Interviewer: The starting design is an 80-residue minibinder against a MarR family DNA-binding transcriptional regulator from Thermoanaerobacteraceae.

Target: MNDDNIKSLEYLLREINHRMNLITRSYLNTKGITMSRFWVLNKLYKDKPITMKQLQMQLLLSPGTLTGLIDNLVNDNLVKRWRDNEDRRLVYLTLTEEGYKLLVEILEYRSSVLKKIIDNKNSFDIKQLNDNLESLLKMSDDIIDLK

Starting binder: SAAEIWERELKAEFRVYKRMYRAQIREAKRSGSDRVADLERKLQEAKREYKALMKDNRERARAANGGGSVDFSDLDEFFE

Here is the predicted structure of the unmutated complex.
């Protein structure tokens, strides 16, 4: 009974995520922004700075690959980087104002595409979907070590 | 495999990005624009970024499959 519904859920999440990625890549190409840079900006979309080590762990990138991405983003004034005054091993990252504006633009485009898909479907209950997805996200915290 | 699919998608994305920047570089050269150096720099940055991502992806796939050697020679040729 539940196995068929779980397999369907896994497939739907995988396929929807893939289509959102296609939409995002298409938009980023028009802006001359790499997908990898979008991943970094999105992880930094928070109300406080995170460390270089935290970002590395979340993206599953080698230290050299991440450093190269961050260097490029700092050179383009999209990310700020600084070392902690008391523990010099800690390197903090945050979005600049320009980085924040670019990320919001990308996220708004992604939202606008979702709106176009949904607006012509009178039977679609987006509030119920959001409630269920939020519950699933919160339940995943017990299994996934995001630190 | 997921790693092979991911690499194929990265290559396809880079080809589109490369074509876009090469077209902009040709236009900038034709018009005498001072943007040529900046556009060439961005293309080289993209080459390095995509190559690093593909190498990381192969290393993760190797580690997940119990080790073995990793060959990058075809990536070097792809980005030349």
């Amino acid at each position: 009974m539940n196995d068929d519904n779980i397999k369907s859920l896994e497939y739907l999440l995988r396929e929807i995520n893939h289509r959102m990625n296609l939409i995002t890549r298409s938009y980023l190409n028009t802006k001359g922004i790499t997908m990898s840079r979008f991943w970094v900006l999105n992880k930094l979309y928070k109300d406080k700075p995170i460390t270089m080590k935290q970002l590395q762990m979340q993206l599953l990138l080698s230290p050299g690959t991440l450093t190269g991405l961050i260097d490029n983003l700092v050179n383009d004034n999209l990310v700020k980087r600084w070392r902690d005054n008391e523990d010099r091993r800690l390197v903090y990252l945050t979005l600049t104002e320009e980085g924040y504006k670019l990320l919001v633009e990308i996220l708004e485009y992604r939202s606008s595409v979702l709106k176009k898909i949904i607006d012509n479907k009178n039977s679609f209950d987006i509030k119920q979907l959001n409630d269920n997805l939020e519950s699933l996200l919160k339940m995943s915290d017990d299994i996934i070590d995001l630190k | 495999s997921a790693a092979e699919i991911w690499e194929r998608e990265l290559k396809a994305e880079f080809r589109v990005y490369k074509r876009m920047y090469r077209a902009q570089i040709r236009e900038a050269k034709r018009s005498g624009s001072d943007r040529v150096a900046d556009l060439e720099r961005k293309l080289q940055e993209a080459k390095r970024e995509y190559k690093a991502l593909m190498k990381d992806n192969r290393e993760r796939a190797r580690a997940a499959n119990g080790g073995g050697s990793v060959d990058f020679s075809d990536l070097d040729e792809f980005f030349e």

How does it sit?

Designer: The prediction finds no reliable placement for it. All structures and binding outcomes here are computed, and no experiment supports them.

Interviewer: Each trial is compared with the reference, the best binder so far. What does A12->D do?

Designer: The modelled interface improves, making this the reference. The new aspartate in helix 1 has no consistent contact with the target, so contacts don't explain the gain.

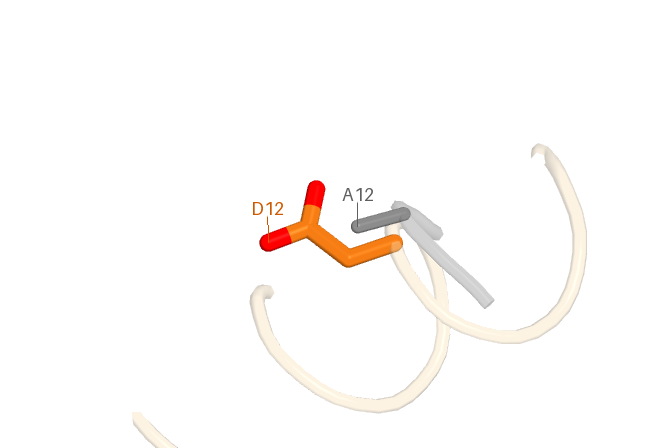
A12->D, with the old side chain gray and the new one orange; target residues, blue in close-ups, are too distant to appear here. Each close-up shows one of several predicted models, with close polar atoms joined by dashes; the description keeps to bonds found in a majority of the models.

Interviewer: And Y21->M?

Designer: It ranks higher and is kept. Both side chains only graze target G32 from helix 1, but binder L53 in helix 2 now rests against target W39. The flexible methionine may let the helices settle differently.

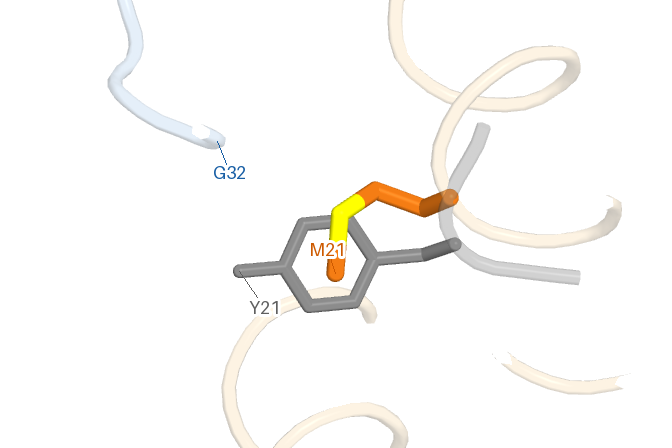
Y21->M beside target G32.

Interviewer: What about D56->A?

Designer: Computed binding goes down sharply, so it is dropped. In helix 2, binder D56 hydrogen-bonds to target S62 and T65, including the S62 backbone. Alanine's side chain cannot accept those bonds, which may be why the binder's placement becomes uncertain.

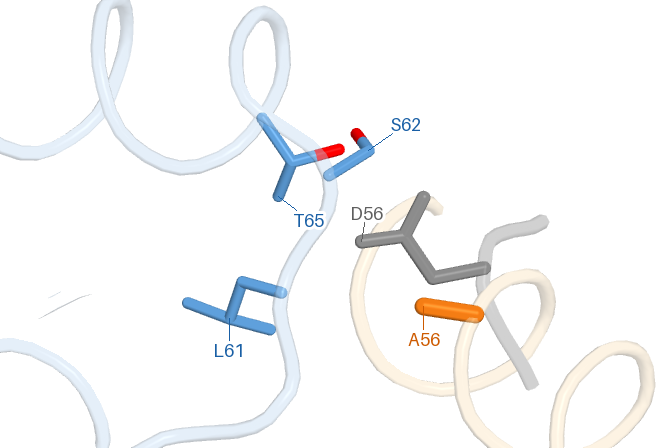
D56->A with target L61, S62 and T65.

Interviewer: How does E13->Q/E49->M fare?

Designer: It comes out far behind, with no dependable binding mode. In the reference, binder E13 forms a salt bridge with target R25. Binder E49 forms one with target R37 and hydrogen-bonds to target T34 and N72. Leaving the arginines without these acids is probably costly, though neither mutation is isolated.

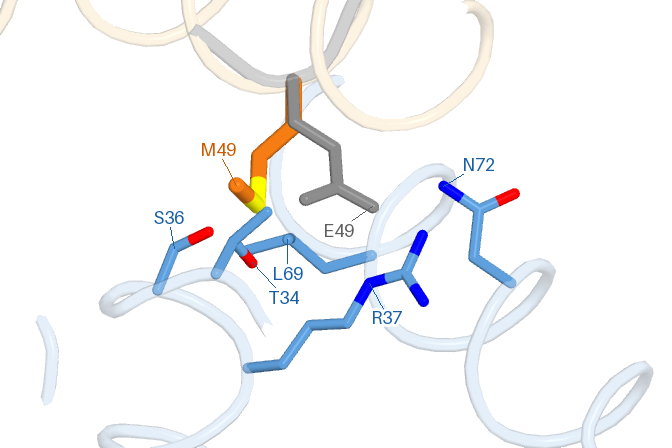
E49->M laid onto the earlier design's pose, with target T34, S36, R37, L69 and N72.

Interviewer: And D56->A/R60->K?

Designer: The pair ranks far lower, again without a settled position. Besides removing the aspartate, it replaces binder R60, which hydrogen-bonds to the backbone of target L60. D56->A alone is already very damaging, so lysine's effect is unclear.

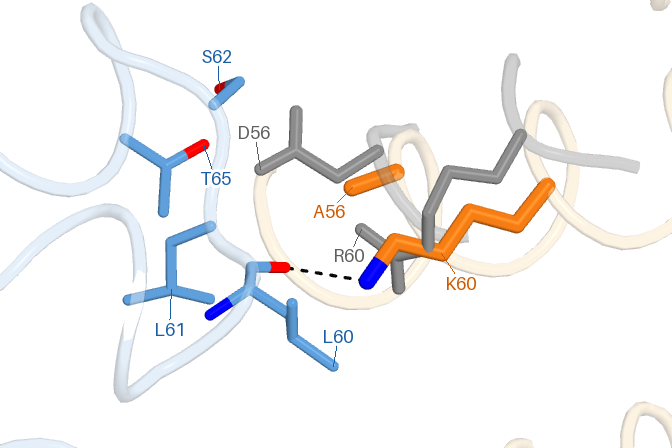
D56->A/R60->K with target L60, L61, S62 and T65.

Interviewer: What happens with E13->D/V16->E?

Designer: This is predicted to strengthen binding, and both mutations carry forward. The shorter D13 keeps the salt bridge to target R25 while giving up target M35. Binder position 16 goes from brushing target N29 to lying against R25, where an acid plausibly suits the positive charge. Binder Y50 also gains a hydrogen bond to the target M35 backbone.

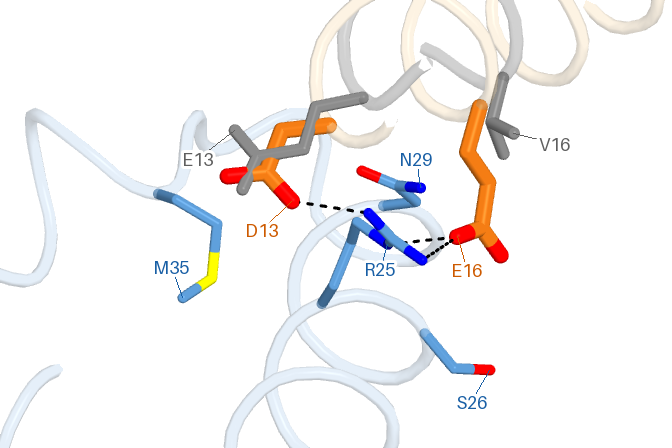
E13->D/V16->E with target R25, S26, N29 and M35.

Interviewer: And R26->A/A46->G?

Designer: It comes out ahead and becomes the reference. Binder position 26, in helix 1, has no lasting target contact either way, and position 46, in helix 2, still just skims target T34. The benefit looks indirect: binder Q24 gains a hydrogen bond to the target N29 backbone and binder L53 reaches target S36. Meanwhile, binder Y17 loses target I33, and binder E49 its bond to S36.

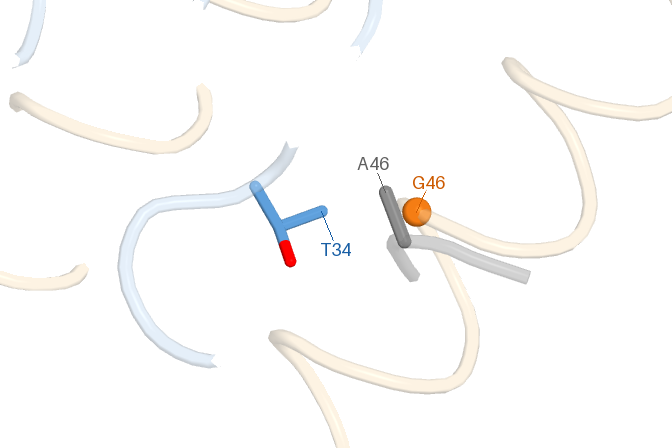
A46->G beside target T34.

Interviewer: What does E45->N do?

Designer: The modelled interface deteriorates, so glutamate stays. Asparagine at this helix 2 position still touches target N72 and removes a like charge near target D76, but loses the salt bridge to target R37. That attraction seems to outweigh the repulsion.

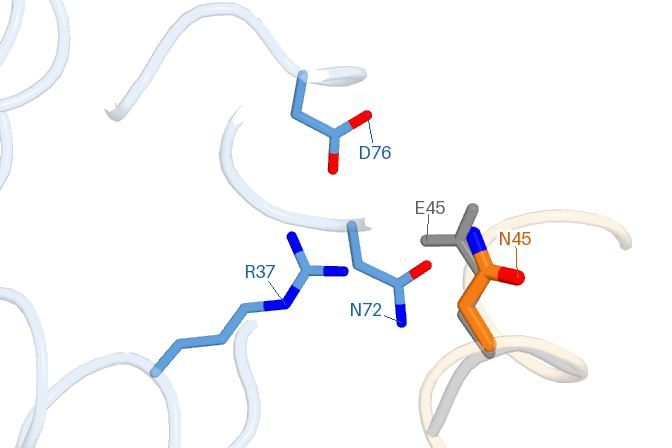
E45->N with target R37, N72 and D76.

Interviewer: How about E16->S/Y17->F?

Designer: Computed binding goes up, and both join the reference. Serine stays against target R25 and adds a hydrogen bond to target N29. Phenylalanine covers target N29, G32 and T34 as tyrosine does, without the hydrogen bond to the G32 backbone. Serine's new bond may help, but the gain belongs to the pair.

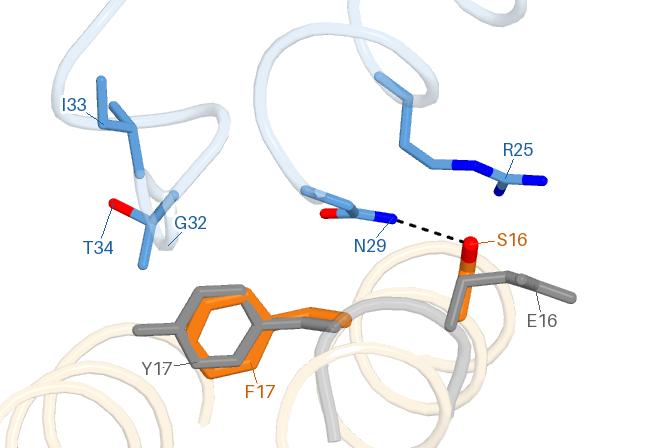
E16->S/Y17->F with target R25, N29, G32, I33 and T34.

Interviewer: And M20->E?

Designer: The ranking is about level, so the reference stands. Glutamate lies along target N29 and T30 as methionine does, though binder Q24 loses its bond to the N29 backbone. This helix 1 position apparently tolerates a charge.

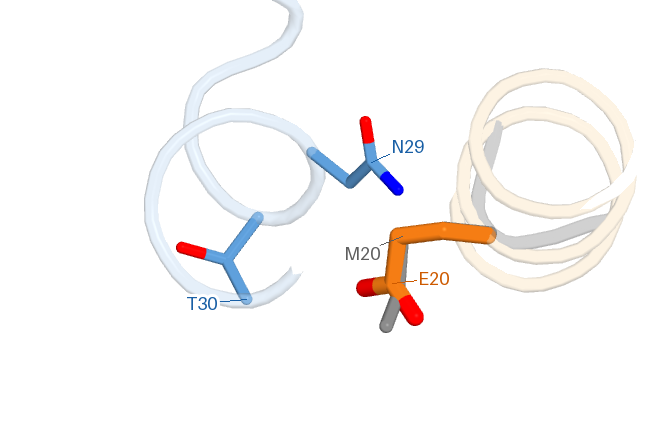
M20->E with target N29 and T30.

Interviewer: What about F17->Y/M20->E?

Designer: Computed binding is essentially unchanged, and neither is kept. Both positions retain their target neighbours, and binder Q24 again loses its bond to target N29. Since M20->E alone is also neutral, the ring's hydroxyl seems to matter little here.

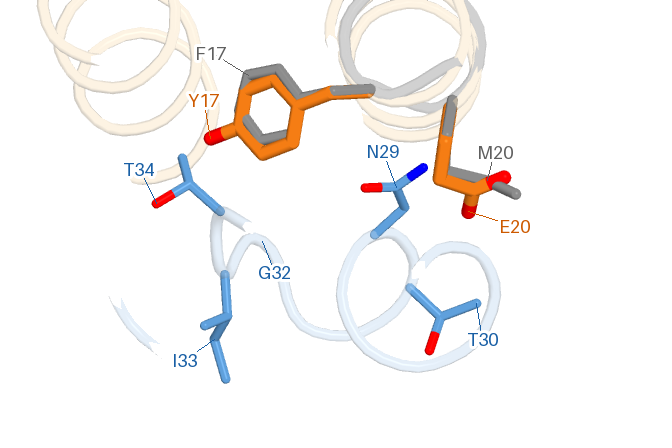
F17->Y/M20->E with target N29, T30, G32, I33 and T34.

Interviewer: And M20->E/E45->D?

Designer: It roughly ties with the reference, which remains. Binder E20 behaves as before, with the same loss at binder Q24. Binder D45 slips away from target N72 but preserves the salt bridge with target R37, probably the more important contact.

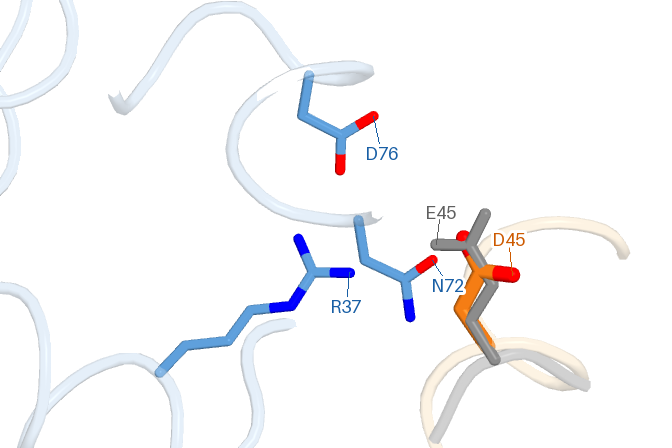
E45->D with target R37, N72 and D76.

Interviewer: What comes of E9->Q/D13->E?

Designer: It is predicted to weaken binding and is set aside. Binder position 9 loses a faint contact with target H18. Glutamate at 13 touches target R25 and M35, but this time forms no salt bridge. Binder Y50 loses its bond to the target M35 backbone, and binder L53 leaves target S36. The longer acid may fit less well, although E9->Q could contribute.

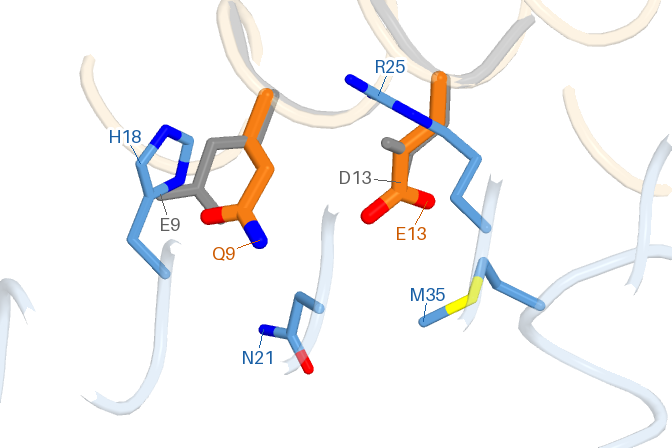
E9->Q/D13->E with target H18, N21, R25 and M35.

Interviewer: And R41->H/E49->G?

Designer: The modelled interface deteriorates greatly, leaving no trustworthy placement. In the reference, binder R41 pairs with target D76, while binder E49 bonds to target T34, R37 and N72 and leans on L69. Glycine has no side chain and histidine is mostly neutral, so either mutation could undermine helix 2's hold.

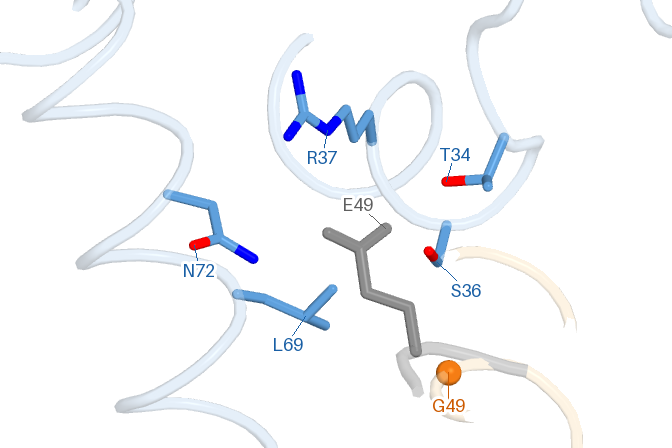
E49->G with target T34, S36, R37, L69 and N72.

Interviewer: How does F17->Y/D56->A do?

Designer: It falls far behind in the prediction. Tyrosine adds contact with target I33, but alanine loses the hydrogen bonds to target S62 and T65 and scarcely reaches T65. Binder M21 and L53 also part from target G32 and S36, respectively. Given the earlier D56->A trial, the missing aspartate is the likely cause.

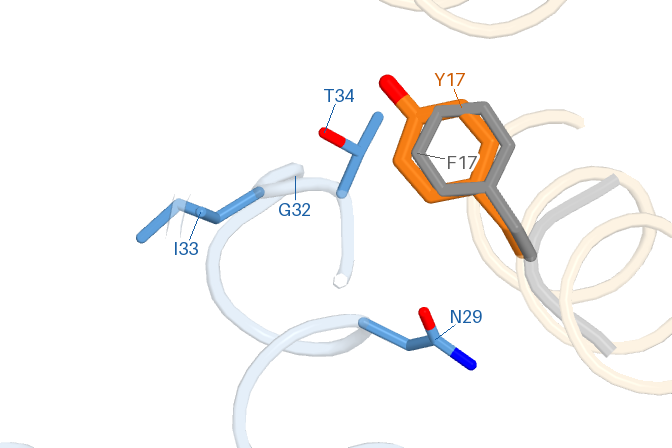
F17->Y with target N29, G32, I33 and T34.

Interviewer: And E45->D alone?

Designer: It ranks about the same and isn't adopted. Aspartate keeps the salt bridge to target R37, the contact with target N72 and the proximity to target D76. As the similarly sized asparagine ranks lower, charge appears to matter more than length.

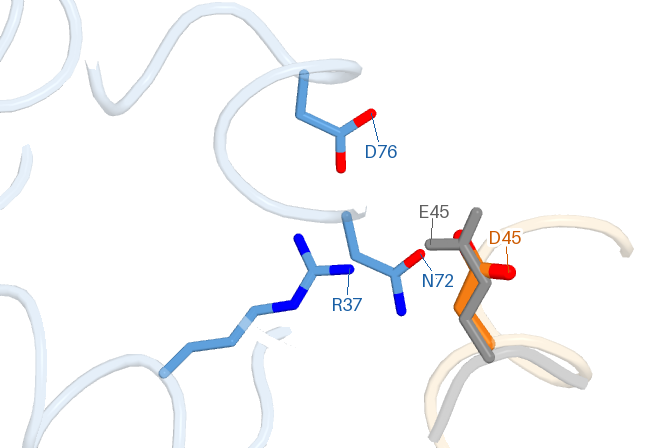
E45->D beside target R37, N72 and D76.

Interviewer: What about D13->G/A52->T?

Designer: Computed binding goes down, so the reference holds. Threonine in helix 2 meets target T65 as alanine does, but glycine forfeits the salt bridge to target R25. Binder S16, Y50 and L53 also lose contacts with target R25, M35 and S36, respectively. That points toward the missing acid without clearing threonine.

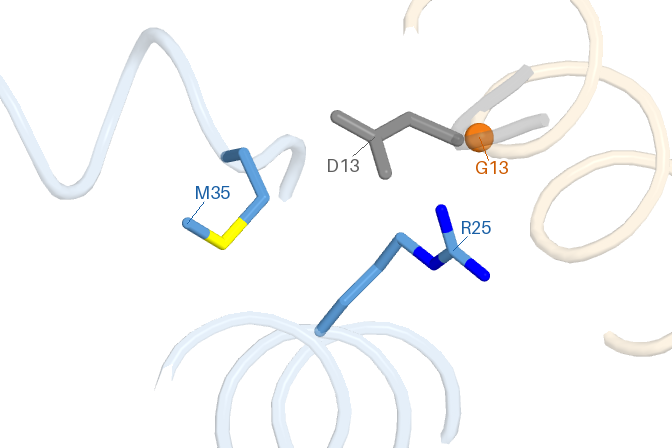
D13->G with target R25 and M35.

Interviewer: Which design is best overall?

Designer: The one carrying A12->D/E13->D/V16->S/Y17->F/Y21->M/R26->A/A46->G. It ranks far higher than the start, and its interface is predicted with confidence.

Final binder: SAAEIWERELKDDFRSFKRMMRAQIAEAKRSGSDRVADLERKLQEGKREYKALMKDNRERARAANGGGSVDFSDLDEFFE

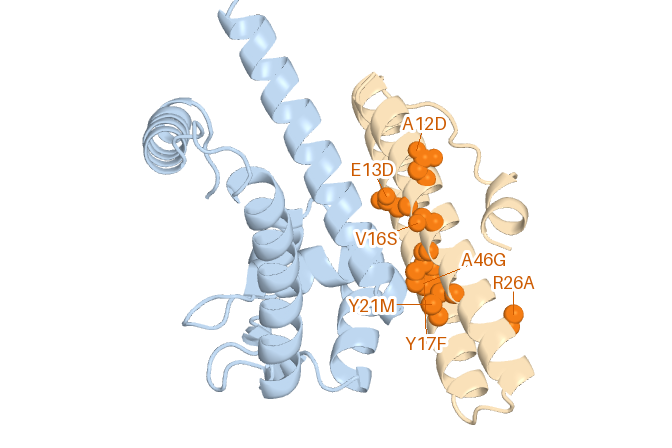
The final complex, with the target pale blue, the binder pale orange and side chains that differ from the start as orange spheres.

Interviewer: So what does this target want from a binder?

Designer: The predictions favor a largely polar interface with well-placed acids. On binder helix 2, the clearest case is D56, accepting hydrogen bonds from target S62 and T65. Target R37 is met by binder E49 and either acid at 45. Around these, binder R41 pairs with target D76, binder L53 offers a hydrophobic surface to target W39, and binder Y50 and R60 bond to the target backbone.

On helix 1, they favor aspartate at 13 facing target R25, serine at 16 bonding to target N29, and either phenylalanine or tyrosine at 17 over the target's G32 to T34 loop. Binder D12 and Q24 add hydrogen bonds involving backbone atoms, methionine is preferred to tyrosine at 21, and position 20 accepts methionine or glutamate.

What the predictions disfavor is removing the binder's acids at 13, 45, 49 and 56. Single mutations show this for 45 and 56, while for 13 and 49 it is inferred from pairs.